# Nanobody designs against an Acinetobacter DUF4065 domain-containing protein

Target sequence: MNNYSAMDVANFIVWYANNVLNRKSLTPLKLQKILYYVQGTFLADHNRPLFNEAIQKWQYGPVVPSVYFEFKDYGISHIDRPRSTFSFQQSEEGGLGFKFDDFDHTKIAVDSLVFNHISKVVELLIDERPFDLVNKTHAEIMWSRDQEKILNGIRDIEYCNEEVAQYFKENPLF

Starting nanobody, numbered sequentially along the chain: DVQLQASGGGSVQAGGSLRLSCVASQNTFGGRPAGWYRQVPGSQRERVALIGTFMTEYAGSVEGRFTISRDNAKNSIYLQMNNLKPEDSAVYYCRAAGSWLYWGQGTQVTVSS

Predicted complex (target, then binder):
Amino acid sequence: MNNYSAMDVANFIVWYANNVLNRKSLTPLKLQKILYYVQGTFLADHNRPLFNEAIQKWQYGPVVPSVYFEFKDYGISHIDRPRSTFSFQQSEEGGLGFKFDDFDHTKIAVDSLVFNHISKVVELLIDERPFDLVNKTHAEIMWSRDQEKILNGIRDIEYCNEEVAQYFKENPLF
Amino acid sequence: DVQLQASGGGSVQAGGSLRLSCVASQNTFGGRPAGWYRQVPGSQRERVALIGTFMTEYAGSVEGRFTISRDNAKNSIYLQMNNLKPEDSAVYYCRAAGSWLYWGQGTQVTVSS
């Protein structure tokens, strides 16, 4: 069973929107919402997270902060390509080295369960208005219950995976 | 905002056929996912058929009897329903990417035994 980071999934969403669907409408805001729905519906359908990074409750809905910081420079513009990822690796000589991994869509594409799941969610949501997605997340009890805390600037409020899974079992996206 | 209008429902004897139509107020269906759902009063809506970029899916209860199709020039999708059964009686709704988060009005299908 493959283990993916949130950036792996986000990069695949960016690649799929650009290269399979040929869309020019994937902003940083929409990416975060699609990433949230990918994780939430995966939790509901497979009883495990697709990625382990926490999703936080921000003013404009769910956000994975590491993904936010990677793509924030696009502002309100379309994200036109995936980003290389950065990691530390132990060298064969036993020292610590750096590695930049270019995005390789085939890692997810050969994982048919994950590929089919991500691609379906992207196809359903890519053409939605960004703020319609925001408004949907605001209407979900996980976010609305914490609305006053969020709007008063309390940070680091996280979605609970078990609660998200139950929500999407009761309220299927598709 | 995209508005979806489902039509073509009506009453039919078991074994009969109906063709439902769904027209969008904007160019919604051009290669984007779209689907048909149905709801019996007191139950949740259930997916009947989904047509996507690369695949078509049907609920097991309608497979072989129902066919989803689209006509991008008319900005429409269709549901051809053959060999109808009383358990197919429901309000039928269409749904499309670009307005996936909202439901429109449905069209009633009633199948008498």

All structures and binding outcomes described here are computed, not measured.

## Design 1: Thr53Arg + Glu57Ala

What happens when the binder's CDR2 gains an arginine and loses a glutamate?

Result: Predicted binding is reduced. In the parent, the starting nanobody, Thr53 hydrogen-bonds to target Glu123 and Glu57 forms a salt bridge with target Lys120. Alanine cannot keep that bridge and arginine needs much more room than threonine, so either could be responsible. The variant has no reliable placement on the target, and the parent stays.

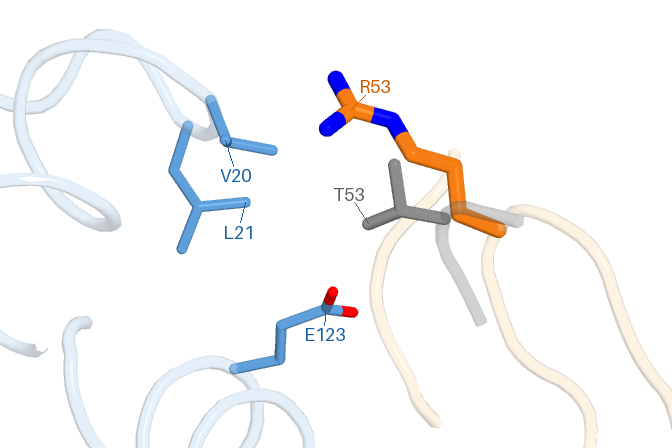
Thr53Arg near target Val20, Leu21 and Glu123, with the old side chain gray, the new one orange and target residues blue. Here and below, any dashes link polar atoms that lie close in one sampled model; the discussion ignores those that don't recur across predictions.

## Design 2: Ala97Lys

How does a long, positive side chain fare in the binder's CDR3?

Result: This design is expected to be a much weaker binder. Ala97 only grazes target Glu123, Leu124 and Glu128, and with lysine the model finds no convincing binding arrangement. The nearby acids offer complementary charge, but there is probably too little space to use it.

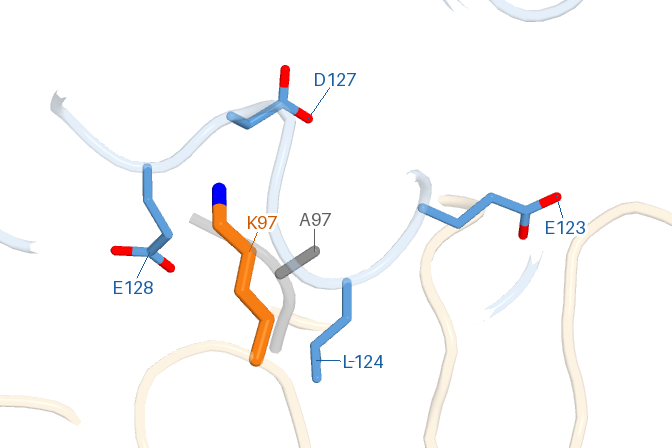
Ala97Lys beside target Glu123, Leu124, Asp127 and Glu128.

## Design 3: Gly98Val + Trp100Thr

What follows from placing two β-branched residues in CDR3?

Result: Predicted binding is greatly reduced. The parent's Gly98 and Trp100 both make backbone hydrogen bonds to target Glu128. Trp100 also rests against target Leu124 and hydrogen-bonds to the backbone of Leu173. Threonine cannot cover the same surface, and valine may distort the loop, but the variant's position is too uncertain to tell.

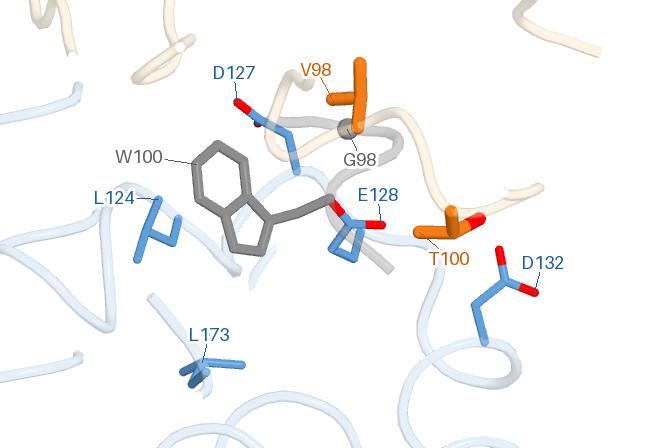
Gly98Val + Trp100Thr laid onto the parent's pose, with target Leu124, Asp127, Glu128, Asp132 and Leu173.

## Design 4: Gly98Leu + Leu101Ile

What is the effect of these two aliphatic replacements in CDR3?

Result: The design is a far poorer predicted binder. In the parent, Gly98 bonds through its backbone to target Glu128, while Leu101 lies against target Glu128, Asp132, Leu133 and Lys136. The variant does not dock convincingly. Added bulk at 98 or the earlier branching of isoleucine could disturb the fit.

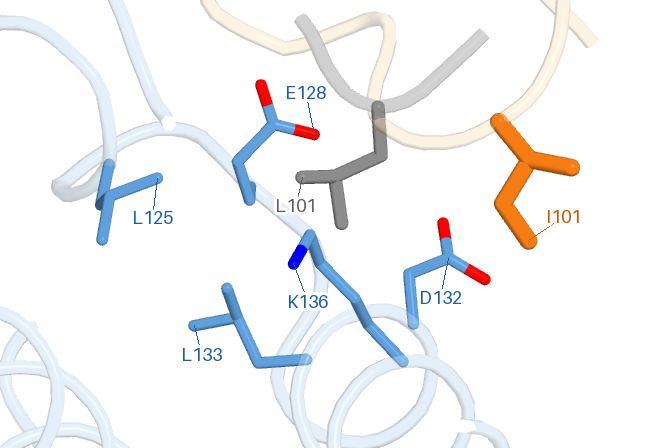
Leu101Ile laid onto the parent's pose, with target Leu125, Glu128, Asp132, Leu133 and Lys136.

## Design 5: Gly31Asn + Pro33Met

How does the complex respond to longer side chains in CDR1?

Result: Predicted binding is improved. Where Pro33 touched only target Glu123, Met33 reaches Lys120, Glu123, Leu124 and Phe174. A flexible, nonpolar chain suits this patch of hydrophobic groups and the carbon stems of charged residues. Asn31 adds a backbone hydrogen bond to target Arg23, where glycine had no lasting contact.

Elsewhere, binder Phe54 gains target Tyr16 and Phe115, and binder Ala97 settles against Leu124, although binder Leu101 leaves Leu133. The replacements share the credit, and this design becomes the parent.

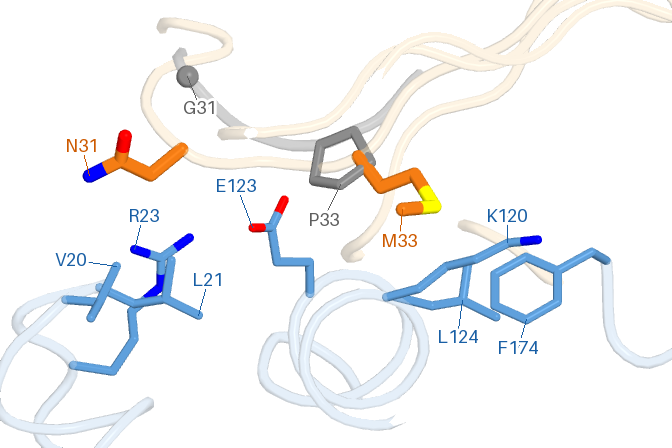
Gly31Asn + Pro33Met with target Val20, Leu21, Arg23, Lys120, Glu123, Leu124 and Phe174.

## Design 6: Ala97Gly

What does removing a methyl group from CDR3 do?

Result: This design is expected to be a stronger binder. Ala97 pressed against target Leu124, whereas glycine only skims it and its acidic neighbors. Binder Met33 gains a backbone-to-backbone hydrogen bond with target Glu123, and binder Trp100 reaches target Phe174. Taken with the lysine result, this suggests that minimal bulk at 97 lets the surrounding residues seat better. Gly97 is carried forward.

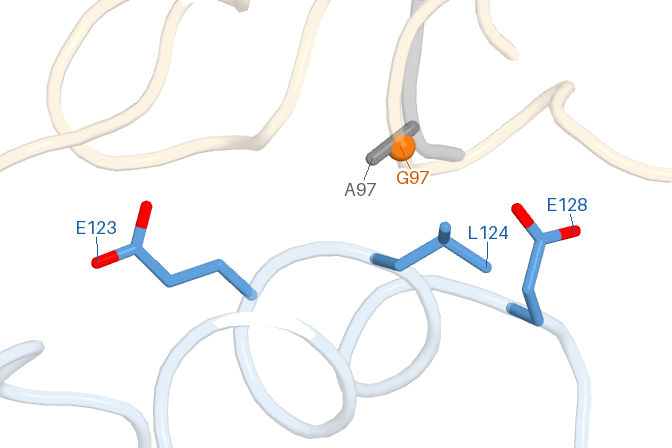
Ala97Gly beside target Glu123, Leu124 and Glu128.

## Design 7: Asn31Gly + Glu57Tyr + Leu101Asn

What happens with a replacement in each CDR?

Result: Predicted binding falls sharply. In the parent, Asn31 touches target Leu21 and hydrogen-bonds to Arg23, Glu57 pairs with target Lys120, and Leu101 lies against target Asp132 and Lys136. The replacements remove an amide, a negative charge and a nonpolar surface. No dependable complex emerges, so their separate costs are unknown.

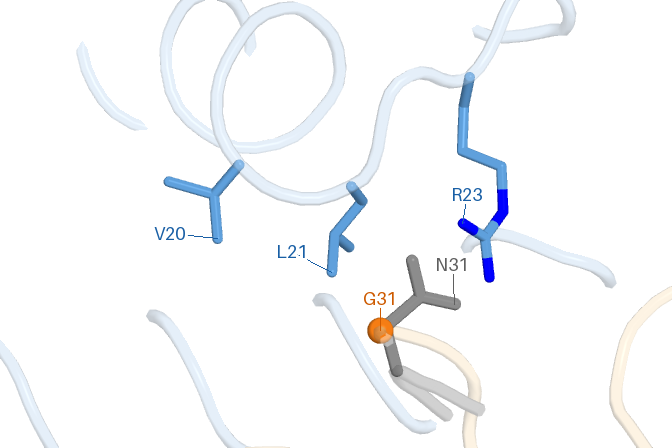
Asn31Gly near target Val20, Leu21 and Arg23.

## Design 8: Phe54Leu + Tyr102Phe

How do changes to aromatic residues in CDR2 and CDR3 play out?

Result: The design is a poorer predicted binder. Phe54 spanned target Tyr16, Val20 and Phe115, but the smaller leucine keeps only Val20. Phe102 lacks tyrosine's hydroxyl, loses the hydrogen bond to target Asp132 and hardly meets that residue.

Binder Thr53 gains target Leu21, but it and Met33 lose hydrogen bonds to Glu123, and binder Trp100 leaves Phe174. Both replacements plausibly contribute, and neither is kept.

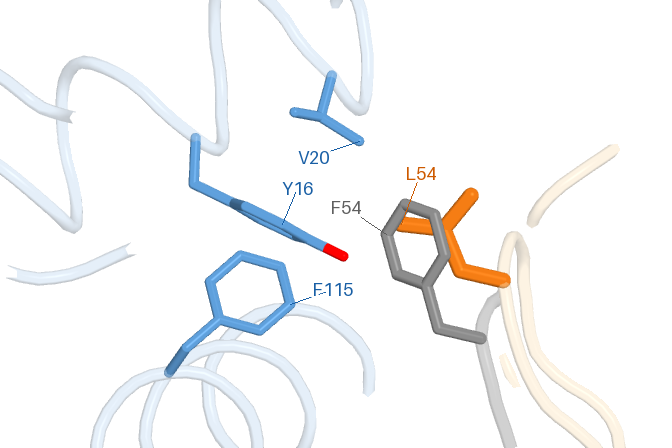
Phe54Leu with target Tyr16, Val20 and Phe115.

## Design 9: Asn31Asp + Arg95Met + Tyr102Thr

What comes of an acid in CDR1 together with two CDR3 replacements?

Result: A much weaker binder is expected. Asp31 forms a salt bridge with target Arg23 in place of asparagine's hydrogen bond, and binder Gln44 gains a bond to the backbone of target Glu170. However, Thr102 loses tyrosine's hold on target Asp132, and Met95 loses arginine's faint contact with target Leu173.

Binder Arg32 also gives up its salt bridge to target Asp127, and Met33 its backbone bond to Glu123. These losses apparently outweigh the new charge pair.

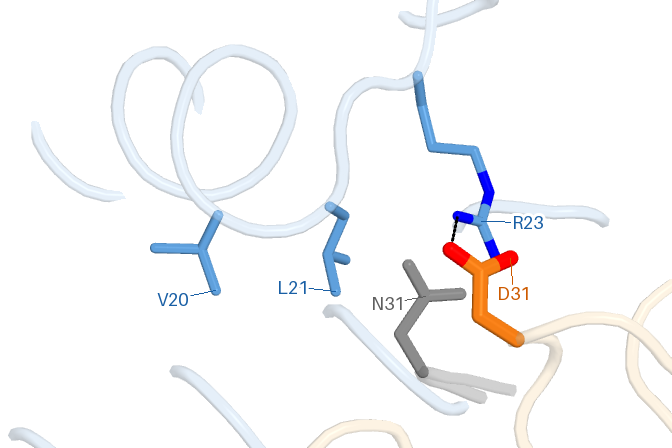
Asn31Asp near target Val20, Leu21 and Arg23.

## Design 10: Thr53Ile

What if a hydroxyl in CDR2 gives way to hydrocarbon?

Result: Predicted binding is essentially unchanged. Isoleucine loses threonine's side-chain hydrogen bond to target Glu123 but keeps the backbone one, and it nestles against Leu21 and Glu123. The added packing seems to offset the lost polar contact. The parent keeps Thr53.

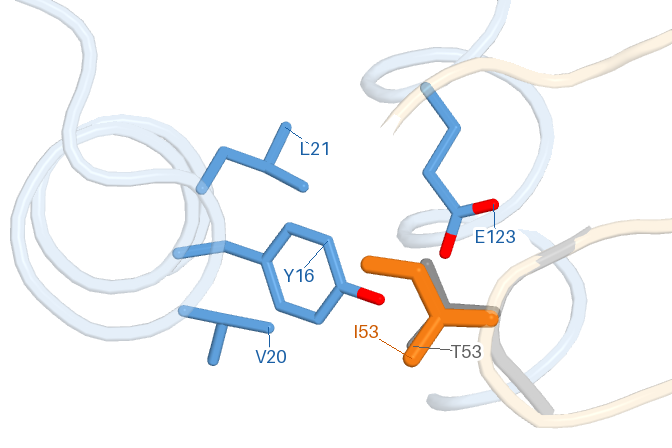
Thr53Ile with target Tyr16, Val20, Leu21 and Glu123.

## Design 11: Gly52Ala + Gly98Ser

How do small side chains fare in place of glycines in CDR2 and CDR3?

Result: This is expected to be a weaker binder. Ala52 just brushes target Glu123, as glycine did. In CDR3, Ser98 loses glycine's backbone hydrogen bond to target Glu128, and so do the neighboring Ser99 and Trp100. Binder Leu101 also leaves target Lys136. The pattern points to a disturbed CDR3, though Ser98 is not tested alone.

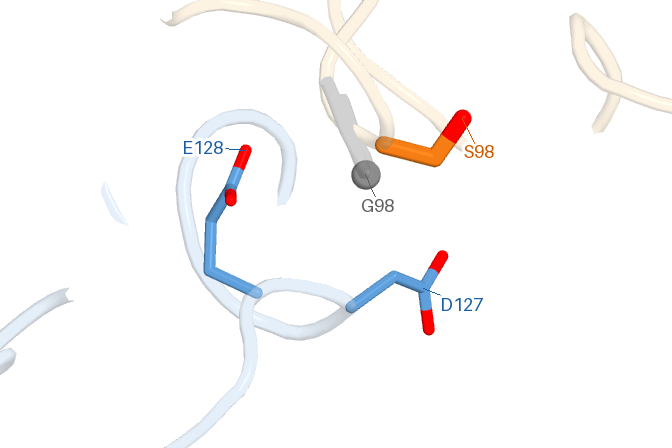
Gly98Ser beside target Asp127 and Glu128.

## Design 12: Thr53Ile + Met55Ile + Gly98Pro

What do two isoleucines in CDR2 and a proline in CDR3 bring about?

Result: The design is a better predicted binder, with a shifted pose. Ile53 again trades threonine's side-chain hydrogen bond for packing against target Leu21 and Glu123. Met55 scarcely reached target Lys120, but Ile55 lies against Lys120 and Glu123. The backbones of binder residues 53, 54 and 55 now all hydrogen-bond to Glu123. Binder Phe54 also gains target Leu21, and framework Arg47 meets target Phe174.

Pro98 has no backbone NH to donate and loses glycine's bond to target Glu128, keeping no lasting contact. The binder's Arg32 salt bridge to Asp127 and Met33 backbone bond to Glu123 disappear too.

Since Thr53Ile alone was neutral, the gain probably involves Ile55, Pro98 or the combination, perhaps through a closer CDR2 fit. All three are carried forward.

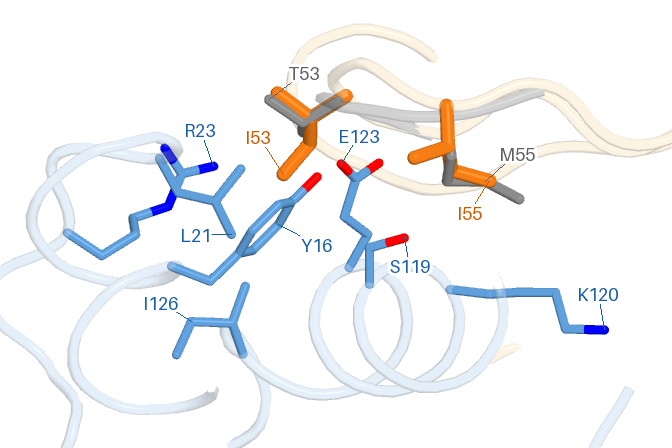
Thr53Ile + Met55Ile, with the old binder laid onto the new pose, near target Tyr16, Leu21, Arg23, Ser119, Lys120, Glu123 and Ile126.

## Design 13: Asn31Gln + Gly52Ile

What is the effect of enlarging a residue in both CDR1 and CDR2?

Result: Predicted binding is greatly reduced. In the new parent, Asn31 only grazes target Arg23 and Asp127, and Gly52 only grazes target Glu123. The variant cannot be placed with confidence. Isoleucine may crowd the CDR2 backbone around Glu123, although a cost from glutamine cannot be excluded.

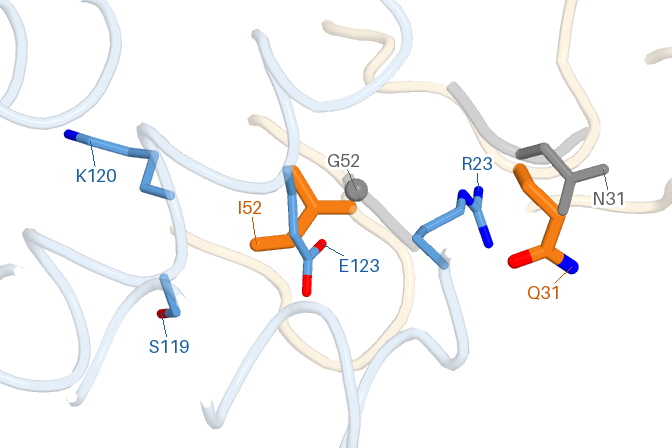
Asn31Gln + Gly52Ile laid onto the parent's pose, with target Arg23, Ser119, Lys120 and Glu123.

## Design 14: Asn31Glu + Gly52Gln + Trp100Ile

How does the binder fare with an acid at 31, an amide at 52 and an aliphatic residue at 100?

Result: It is a far poorer predicted binder, even though each new residue finds partners. Glu31 forms a salt bridge with target Arg23, and Gln52 hydrogen-bonds to target Ser119 and leans on Lys120. Ile100 keeps tryptophan's contact with target Leu124 and adds Leu125 and Lys136.

The pose shifts, however. Binder Phe54 and Ile55 lose their backbone bonds to target Glu123, and framework Tyr37 loses its bond to the backbone of target Phe174. These bonds appear to be worth more than the new contacts.

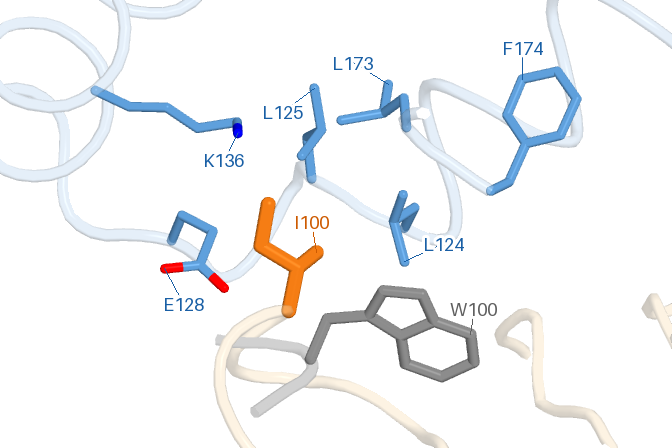
Trp100Ile with target Leu124, Leu125, Glu128, Lys136, Leu173 and Phe174.

## Design 15: Met33Asp + Glu57Gln

What happens when CDR1 gains a negative charge and CDR2 loses one?

Result: This design is expected to be a much weaker binder. The parent's Met33 fits among target Lys120, Glu123, Leu124 and Phe174, while Glu57 lies along Lys120 and pairs with its charge. Aspartate would put a charge against nonpolar groups and next to another acid, and glutamine cannot form the salt bridge. Either could explain why no credible complex is found.

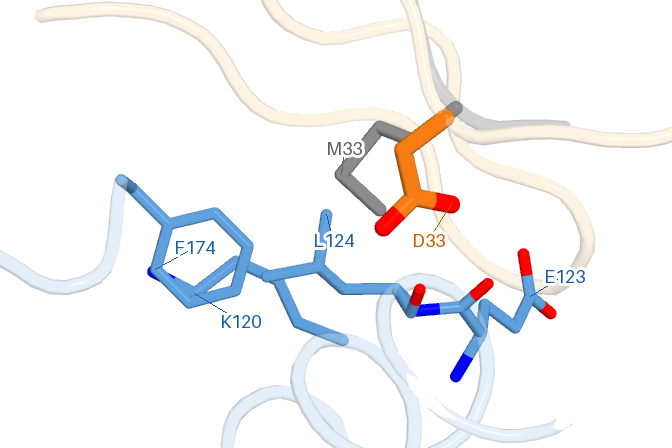
Met33Asp laid onto the parent's pose, with target Lys120, Glu123, Leu124 and Phe174.

## Design 16: Leu50Trp + Ile53Val

What follows when one hydrophobic CDR2 residue grows and another shrinks?

Result: Predicted binding drops substantially. Trp50 touches target Lys120 and Phe174, as leucine did. Val53 keeps its contact and backbone bond with target Glu123 but exchanges Leu21 for Val20. Binder Phe54 swaps target Leu21 for Tyr16, binder Arg47 leaves Phe174, and binder Arg32 regains its salt bridge to Asp127. Tryptophan's bulk may displace its neighbors, but these contacts do not fully explain so large a loss.

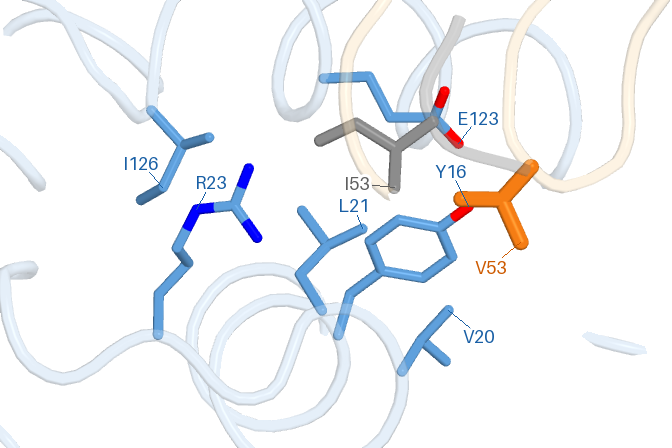
Ile53Val with target Tyr16, Val20, Leu21, Arg23, Glu123 and Ile126.

## What this target wants from a binder

Design 12 is the best overall, combining Gly31Asn + Pro33Met + Thr53Ile + Met55Ile + Ala97Gly + Gly98Pro. It is a far better predicted binder than the starting nanobody, and its interface is modelled with confidence.

Final sequence: DVQLQASGGGSVQAGGSLRLSCVASQNTFGNRMAGWYRQVPGSQRERVALIGIFITEYAGSVEGRFTISRDNAKNSIYLQMNNLKPEDSAVYYCRAGPSWLYWGQGTQVTVSS

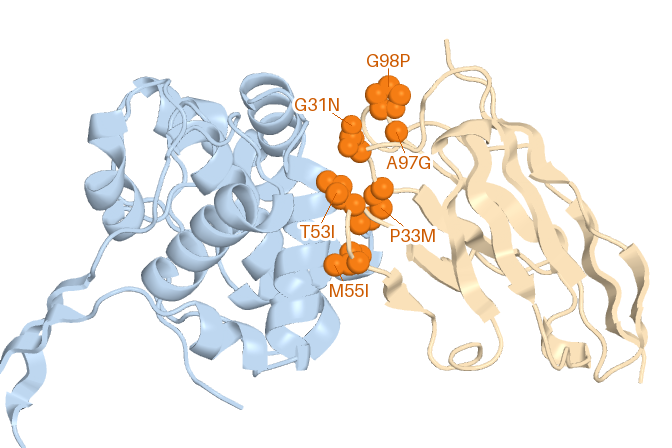
The whole final complex, with the target pale blue, the binder pale orange and side chains that differ from the start as orange spheres.

The predictions favor a binder that covers the target's helical surface around Lys120, Glu123 and Leu124 with nonpolar side chains. Met33 spans these residues, Leu50 and Ile55 lie against Lys120, and Trp100 covers Leu124. Ile53 and aromatic Phe54 extend the coverage to the target's Val20 and Leu21 patch.

The favored polar contacts are the CDR2 backbone bonds from positions 53 to 55 to target Glu123, and an acid at 57 paired with target Lys120. Ser99 hydrogen-bonds to target Glu128, while framework Tyr37 and Arg47 bond to the backbone of target Phe174.

The predictions also favor minimal bulk, with glycine clearly preferred at binder position 97 and probably at 52. Position 98 appears sensitive to loop shape: proline features in the best design, whereas designs with valine, leucine or serine fare worse.

Replacements to avoid include lysine at 97 and, more tentatively because they come in combinations, an acid at 33, a neutral residue at 57, tryptophan at 50 and smaller residues at 54 or 100. Designs that gain a salt bridge to target Arg23 while losing backbone bonds to Glu123 are predicted to bind much more weakly.